The starting design is a 72-residue minibinder whose first and second helices lie against bacterial quinolinate synthase.

Target sequence: MLLQQQDIGSEYYSLDRKEIVERIAARKHELADNLLILCHHYQQQDLFQFADLTGDSLKLAKDAAAISDKEFLIFCGVHFMAESADILANVNQKVLLPHLHAGCPMADMATVGAVSQAYTELLSVGIMADEKDMVPVTYVNSSAAIKAFVGEREGSVCTSSNGEKVLKWALAKGEKVFFFPDEHLGRNSAAALGVPDEQVLLWRRGEILGGNSVADLRRAKILLWDGYCEVHMRFLPDHVRQWKLREPDIQIIAHPECPRDVVSIADQYGSTETIISAVRNSPSGSKWAIATEINLVERLKREHPDKDIHLLAPTSCQCTTMDCNQPVNLLWLLDNLAHGKVKNQITVEKKIAKSASLALEQMLAI

Starting design: QRILTSKESLDEVNLLQEMVGEQTKRLADSRGDDKAFARNARFLDIILRALAQAQKRYAEAVAREIREGILR

Predicted structure:
């Protein structure tokens, strides 16, 4: 069931951009004693400019929880990030999302029902004698319910920064690893660890045994859910080749959600924090083609006018669900808070939060 | 997904047929335990569907290998 986003009212859509920005600034100043605004790196500049804290989702959630005197945390990001922030929040903190439809389609590609069915199928044909034979690893881009599923089974969360490390741990812990929700981070991590391709199988949603034979499943070390990020799927190997022909000195850096055939020919790959750090630390005049979401690339261009920074693809690669968070949505939340009304609060059920915390704690212990 | 030869597909069919036999015994042995019976029935259904898929793939592999002159 889709979350129900309240209609914010037609008066908000009649405001011009300048008035919206001015009113956000005024409300933020008014509420500052009780409020933090958190922005993921993919948020548009008209929101990002108001951030008290910026970063990837897990870093933001942890940093915000450390500031215990702020009751309200407005998370300019997507739903799974707000869930993680609620899990890590102090009991007195409330996490708010500017638009409830700000989601991650990739996170939604692996549901607890579908992953549970996959486990049942693997048990039925003897790939597992017990669920403990399989070590689940979930990318941080997953629901709290999926993190809880993983935590209950002694698995771990991973991020784009530590996918290789967590996958290595999982392979040492058990005979087989099930990685979800996506194929590409898992495949890139497996390749970095030197796992042979024939030991890495794709689990196709809706197909019996994910479309795999029992013989192949017996030989496999890693099962990858067939999810993907629609933004990072837009980057092609030909984009890399054309940049290298046109600008032989250009540095290609890709997010590990990109397909293997892009990451394998890039000069570097890493998380949004890795990309930001690589560009920041490069010499003046450096040339970059970046395979990630357009808002981050454009911000890097603005922050580094002395460098030649390009999106890898010729057309915008914008996360449309991240862009559900508009300046009017932030203003609407702030206006309601100023009148004592809390809108769009994200809460994770306590049992789910406890189990999800096990998976997050496992990642930190690795 | 890699495409199996007719030999590999037949081996898969034979393996799954053995599993059907074993799971049918487990289902029968669990009469009187409603939870175990339901789980074993669910497992048998999954194995039967996997067998049907494997039989289809075997037929396709044989047809392909006849067309390619590998089988007669």
């Amino acid at each position: 069931m889709l979350l129900q986003q309240q209609d914010i009212g037609s008066e908000y859509y009649s405001l011009d951009r300048k008035e919206i920005v001015e009113r956000i600034a005024a409300r933020k100043h008014e509420l500052a004693d009780n409020l933090l605004i958190l922005c993921h790196h993919y948020q548009q500049q008209d929101l990002f400019q108001f951030a008290d804290l910026t970063g990837d989702s897990l870093k933001l959630a942890k940093d915000a929880a450390a500031i215990s005197d702020k009751e309200f945390l407005i998370f300019c990001g997507v739903h799974f990030m707000a869930e993680s922030a609620d899990i890590l929040a102090n009991v007195n903190q409330k996490v708010l999302l500017p638009h409830l439809h700000a989601g991650c389609p990739m996170a939604d590609m692996a549901t607890v029902g579908a992953v549970s069915q996959a486990y049942t199928e693997l048990l039925s044909v003897g790939i597992m004698a017990d669920e403990k034979d399989m070590v689940p690893v979930t990318y941080v881009n997953s629901s709290a319910a999926i993190k809880a599923f993983v935590g209950e089974r002694e698995g771990s969360v991973c991020t784009s920064s530590n996918g290789e490390k967590v996958l290595k741990w999982a392979l040492a812990k058990g005979e087989k690893v099930f990685f979800f929700p996506d194929e590409h981070l898992g495949r890139n991590s497996a390749a970095a660890l030197g796992v042979p391709d024939e030991q890495v199988l794709l689990w196709r949603r809706g197909e019996i045994l994910g479309g795999n034979s029992v013989a192949d499943l017996r030989r496999a070390k890693i099962l990858l859910w067939d999810g993907y990020c629609e933004v990072h799927m837009r980057f092609l190997p030909d984009h890399v080749r054309q940049w290298k022909l046109r600008e032989p000195d250009i540095q290609i850096i890709a997010h590990p959600e990109c397909p293997r055939d892009v990451v394998s020919i890039a000069d570097q790959y890493g998380s949004t924090e890795t990309i930001i750090s690589a560009v920041r630390n490069s010499p003046s005049g450096s040339k970059w083609a970046i395979a990630t979401e357009i808002n981050l690339v454009e911000r890097l261009k603005r922050e580094h006018p002395d460098k030649d920074i390009h999106l890898l693809a010729p057309t915008s690669c914008q996360c449309t669900t991240m862009d559900c968070n508009q300046p009017v949505n932030l203003l609407w939340l702030l206006d309601n808070l100023a009148h004592g009304k809390v809108k769009n609060q994200i809460t994770v059920e306590k049992k789910i939060a406890k189990s999800a915390s096990l998976a997050l704690e496992q990642m930190l212990a690795i | 997904q890699r495409i199996l030869t007719s030999k590999e597909s037949l081996d898969e069919v034979n393996l799954l047929q053995e599993m059907v036999g074993e799971q049918t015994k487990r289902l029968a042995d669990s009469r009187g335990d409603d939870k175990a019976f339901a789980r074993n029935a669910r497992f048998l259904d999954i194995i039967l569907r996997a067998l049907a898929q494997a039989q289809k793939r075997y037929a396709e592999a044989v047809a392909r290998e006849i067309r390619e002159g590998i089988l007669r």

On the binder's first helix, E12 hydrogen-bonds to the backbone of target V214 and A215, L15 meets target V214 and R218, and M19 meets target V125. On the second, R42, F43, I46 and I47 cover the target helix from Q117 to S124, while R49, Q53 and R57 reach the target loop at I208 and G211. Near the binder's N-terminus, R2 forms a salt bridge with target D216.

All structures and binding outcomes here are computed predictions, with no affinity measurements behind them. Each mutant is compared with the parent sequence, meaning the best design up to that point.

What happens with Q1R+L4P+M19L?

Result: The mutant is predicted to bind better and becomes the parent sequence. R1 loses the glutamine's hydrogen bond to the backbone of target L202 and sits by the like-charged target R204. P4 gives up faint contacts with target S213 and D216, while L19 keeps methionine's hydrophobic contact with target V125. These contacts do not explain the gain, and no single edit can be credited.

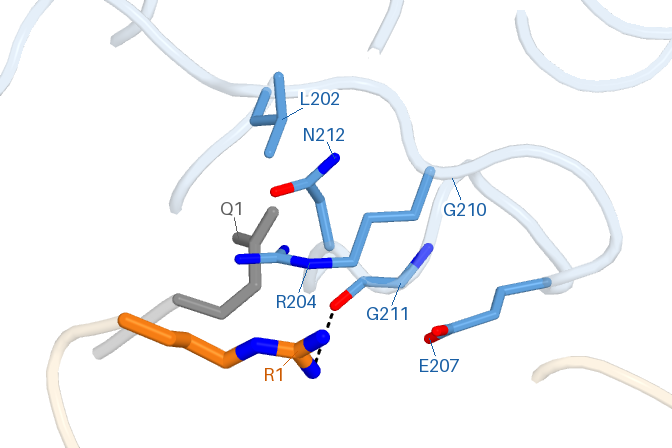
Q1R near target L202 and R204, with the old side chain gray, the new one orange and target residues blue. Only one of the repeated predictions is pictured each time, with dashes for its possible hydrogen bonds; only those that persist from model to model count as bonds in the text.

How does L15N+Q53W fare?

Result: The modelled interaction gets much weaker, and the binder has no reliable placement. L15 offers a nonpolar surface to target V214 and R218, which the polar asparagine may be unable to replace. Tryptophan is far bulkier than Q53, which hydrogen-bonds to the backbone of target I208. Either edit could be responsible.

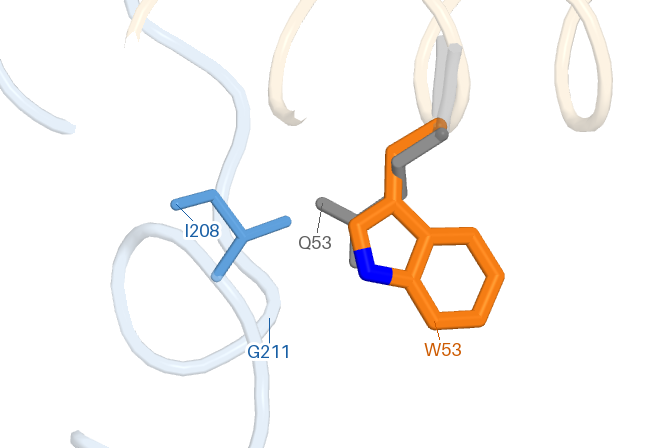
Q53W beside target I208 and G211.

What does Q53R do by itself?

Result: It ranks far lower. The parent's glutamine both rests against target I208 and bonds to its backbone, whereas the mutant cannot be positioned with confidence. Arginine can also donate hydrogen bonds, so its greater length or its charge may be the difficulty in this particular parent.

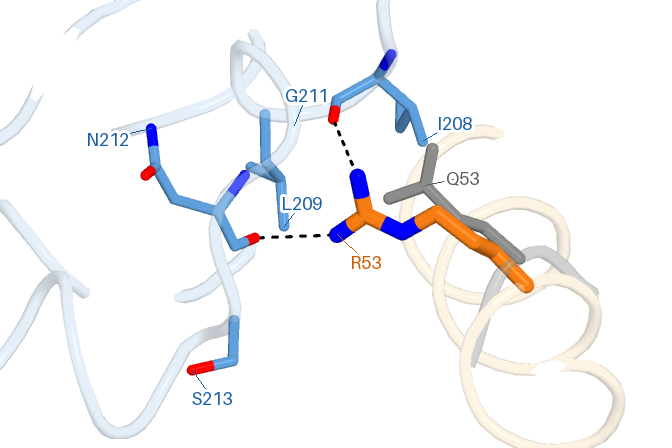
Q53R with the target loop from I208 to S213.

What about two lysines, E22K+R42K?

Result: The pair is predicted to be damaging. Binder position 22 has no lasting target contact with either side chain. K42 still lies against target T120 but lacks the arginine's hydrogen bond to target Q117. That loss is a plausible cause, although the charge reversal at 22 may contribute.

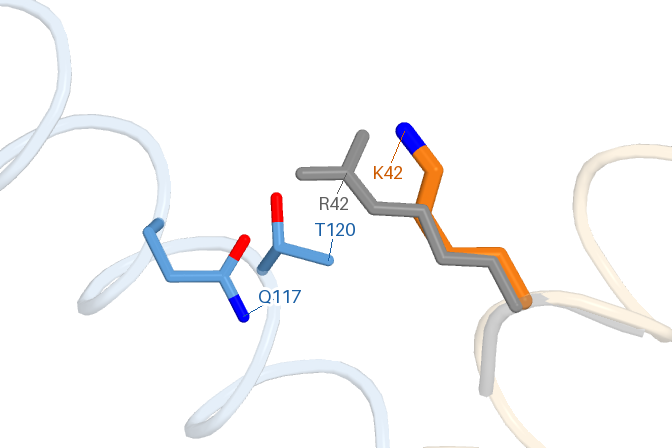
R42K next to target Q117 and T120.

How does the first helix respond to L16A+L19F?

Result: Predicted binding is much worse, with no dependable docked arrangement. In the parent, L16 grazes target V125 and V214, and L19 rests on target V125. Both replacements are nonpolar, so shape may be the issue: alanine could leave a gap, or phenylalanine could crowd the valine.

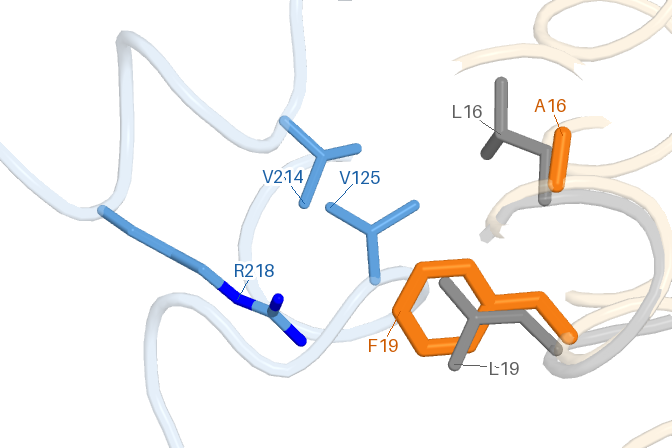
L19F and L16A with target V125, V214 and R218.

What follows from R42N+I46Y+R49V on the second helix?

Result: This mutant ranks far below the parent sequence, and its position is uncertain. The parent's R42 bonds to target Q117, I46 nestles against target T120, E121 and S124, and R49 lies along target I208. Asparagine and valine shorten the reach at either end while tyrosine adds bulk in the middle, and any of these could spoil the fit.

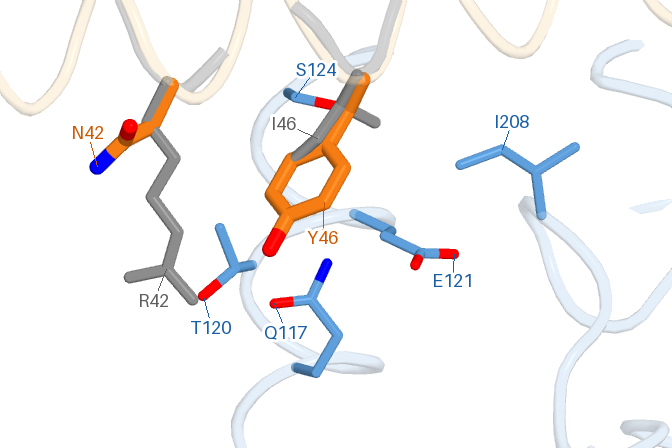
I46Y and R42N laid onto the parent's pose, near target Q117, T120, E121 and S124.

Where does L19S+A50D+Q53A leave the design?

Result: The combination is predicted to be severely damaging, and no trustworthy complex emerges. Serine offers less nonpolar surface to target V125, and A53 cannot make the glutamine's hydrogen bond to target I208. Aspartate puts a charge where the parent's A50 touches target L209. Burying a charge against leucine is generally costly, but its share cannot be separated here.

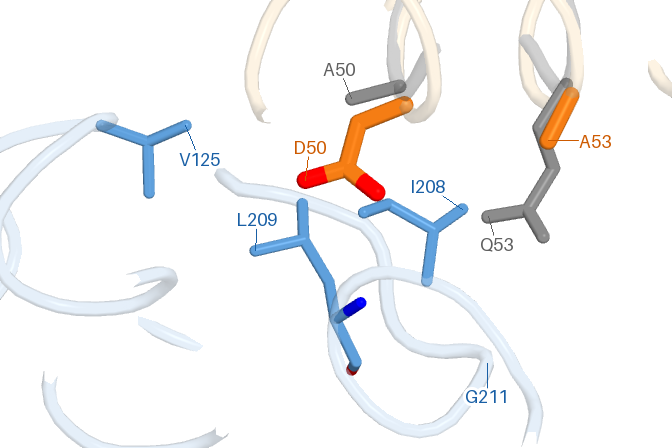
A50D and Q53A laid onto the parent's pose, near target I208, L209 and G211.

What is the effect of E12R+R42K+F43W?

Result: The modelled interaction weakens sharply, leaving the binder's placement unresolved. E12 accepts hydrogen bonds from the backbone of target V214 and A215, at the start of a helix, where exposed NH groups suit a carboxylate. Arginine cannot fill that role. The mutant also alters R42, the partner of target Q117, and enlarges F43, which fits against target T120, L123 and S124, so the cause may be shared.

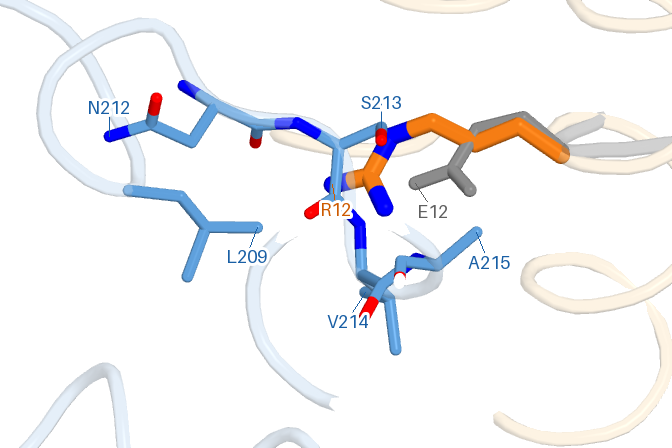
E12R laid onto the parent's pose, beside target S213, V214 and A215.

What does the single edit L15E do?

Result: It is predicted to bind far worse. Glutamate might in principle pair with target R218, yet no convincing binding mode appears. The leucine's contact with target V214 and R218 therefore seems to depend on nonpolar surface, a reading that also fits the mutant carrying L15N.

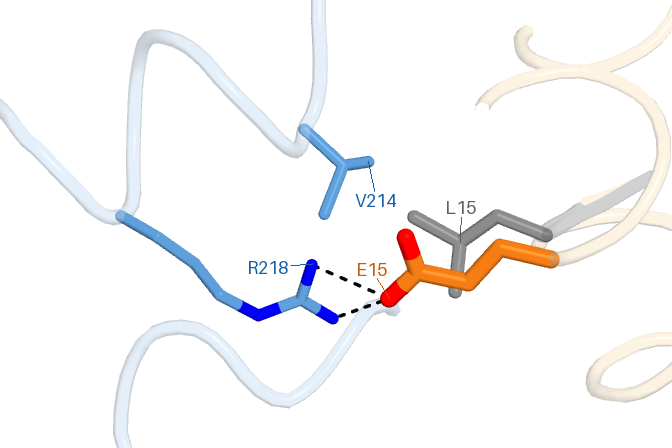
L15E facing target V214 and R218.

How does L19Q+Q53E compare?

Result: It ranks much lower and has no well-defined position on the target. Q19 brings a polar amide to target V125, where leucine offers hydrocarbon. E53 keeps the glutamine's shape but cannot donate a hydrogen bond when charged, which may cost it the link to the backbone of target I208. Neither edit is isolated.

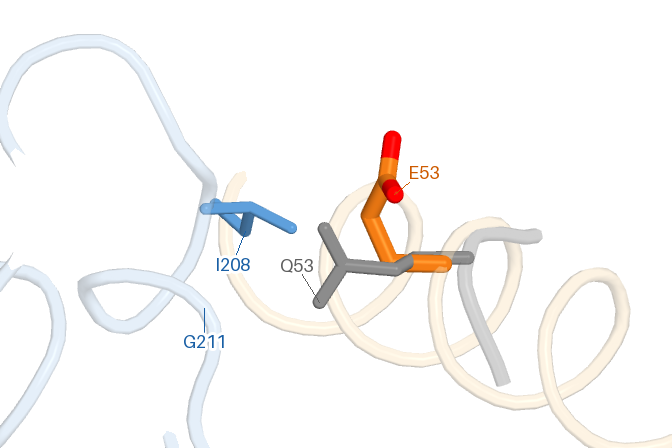
Q53E laid onto the parent's pose, next to target I208 and G211.

What comes of T5S+S9V?

Result: The modelled interaction gets much stronger, and both edits enter the parent sequence. Position 5 lies in the binder's opening loop and position 9 in its first helix, and neither holds a contact with the target before or after. An effect on the binder's own shape is possible, but the contacts leave the gain unexplained.

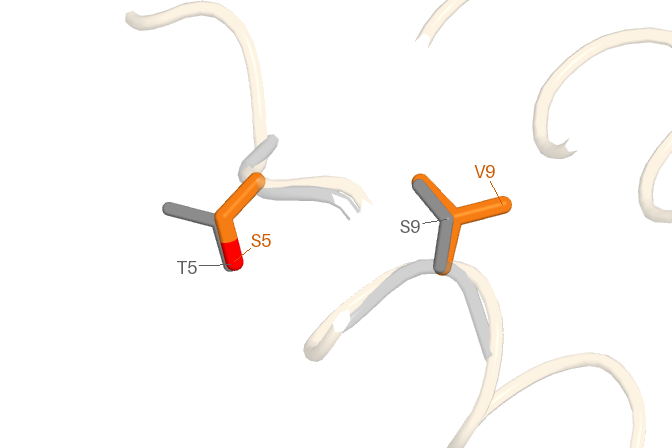
T5S and S9V, with no target residue close enough to be drawn.

How does the new parent take R1F+I46L?

Result: These edits are predicted to be very damaging, and the docking becomes unreliable. R1 has no persistent target contact in this parent, whereas I46 sits against target T120, E121 and S124. Leucine branches farther from the backbone and may fit that surface less well, though an effect of F1 cannot be excluded.

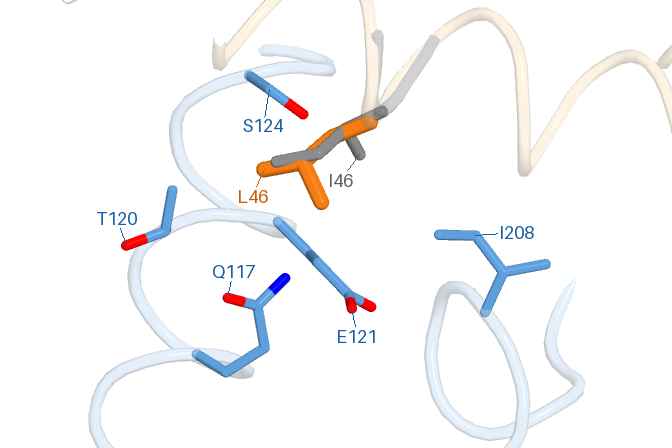
I46L laid onto the parent's pose, with target T120, E121 and S124.

What happens with I47Q?

Result: The edit is predicted to be advantageous and is carried forward. On the binder's second helix, isoleucine simply leans against target S124, whereas glutamine hydrogen-bonds to that residue's backbone. As this is the only edit, the new bond is a likely source of the gain, with an amide satisfying a polar group that a hydrocarbon cannot.

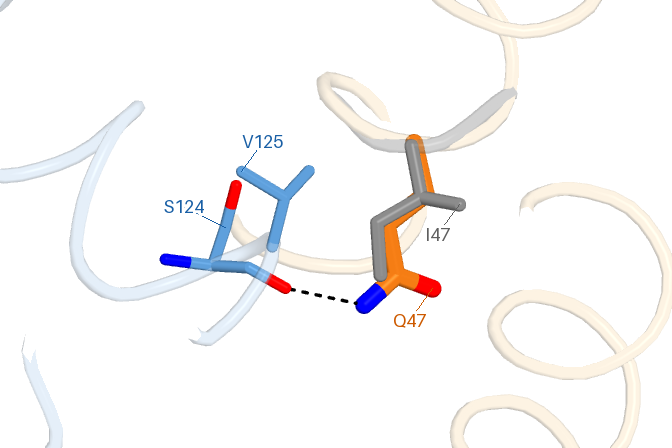
I47Q beside target S124 and V125.

And how do two conservative edits, A50S+R57K, fare?

Result: The mutant is predicted to bind much worse. S50 only skims target I208 and L209, where alanine sits snugly against L209. K57 hardly reaches target G211, losing the arginine's backbone hydrogen bond. Binder Q53 also loses its bond to target I208, although binder I46 gains contact with that residue. Together the edits appear to loosen the hold on this loop.

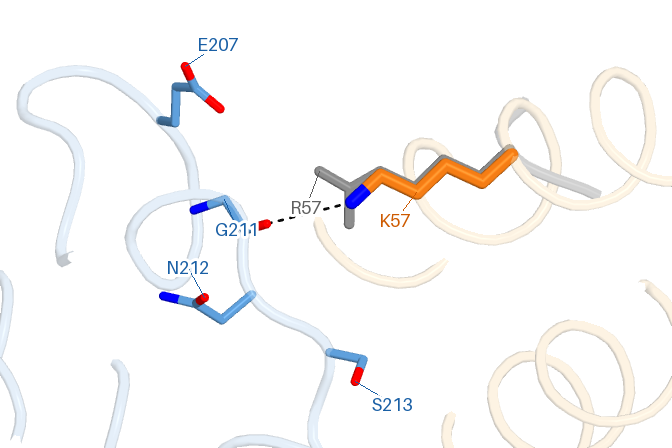
R57K near target G211, N212 and S213.

What does an aromatic ring do in L16Y?

Result: It ranks lower than the parent sequence. Leucine just brushes target V125 and V214, while tyrosine makes fuller contact with target L209 and V214. However, neighbouring binder L15 loses its contact with target R218. The ring may shift the first helix, so that added contact in one place costs fit in another.

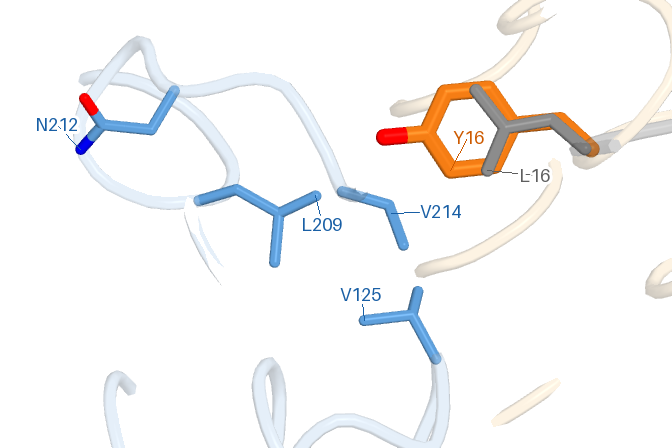
L16Y among target V125, L209 and V214.

What is the outcome of A36K+Q53R?

Result: The pair is predicted to be tolerated, ranking about level, and the parent sequence stays. Binder position 36 remains out of steady contact. R53 keeps the glutamine's interactions with target I208 and adds a bond to the backbone of target N212, while binder I46 gains contact with target I208. Q53R alone ranks far lower in the earlier parent, so its effect seems to depend on context, whether A36K or the edits adopted in between.

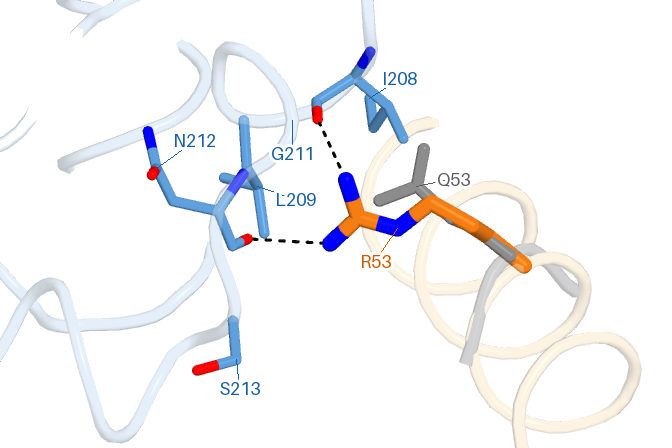
Q53R with target I208, G211 and N212.

The best design overall carries Q1R+L4P+T5S+S9V+M19L+I47Q. It ranks far higher than the starting design, and its interface is predicted with confidence.

Final design: RRIPSSKEVLDEVNLLQELVGEQTKRLADSRGDDKAFARNARFLDIQLRALAQAQKRYAEAVAREIREGILR

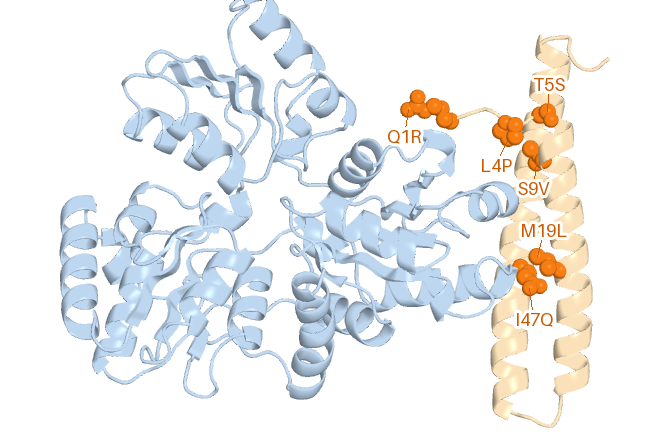
The final complex, with the target pale blue, the binder pale orange and side chains that differ from the start as orange spheres.

What does this target want from a binder? The predictions favor nonpolar side chains of well-matched size: L15 against target V214 and R218, L19 against target V125, F43 and I46 on the target helix around T120 and S124, and a small A50 against target L209. They also favor polar side chains that reach the target's backbone: E12 at V214 and A215, Q47 at S124, Q53 at I208 and R57 at G211. Binder R42 and R49 add contact with target T120 and I208.

Single edits give the clearest evidence, favoring glutamine at binder position 47 and arguing against glutamate at 15 or tyrosine at 16, with arginine at 53 depending on context. Combined edits suggest, less firmly, avoiding charge reversal at 12, polar or aromatic residues at 19, reshaping at 46, polar residues at 50 and lysine at 42 or 57. The predictions also favor S5 and V9 as a pair, so positions away from the interface deserve attention too.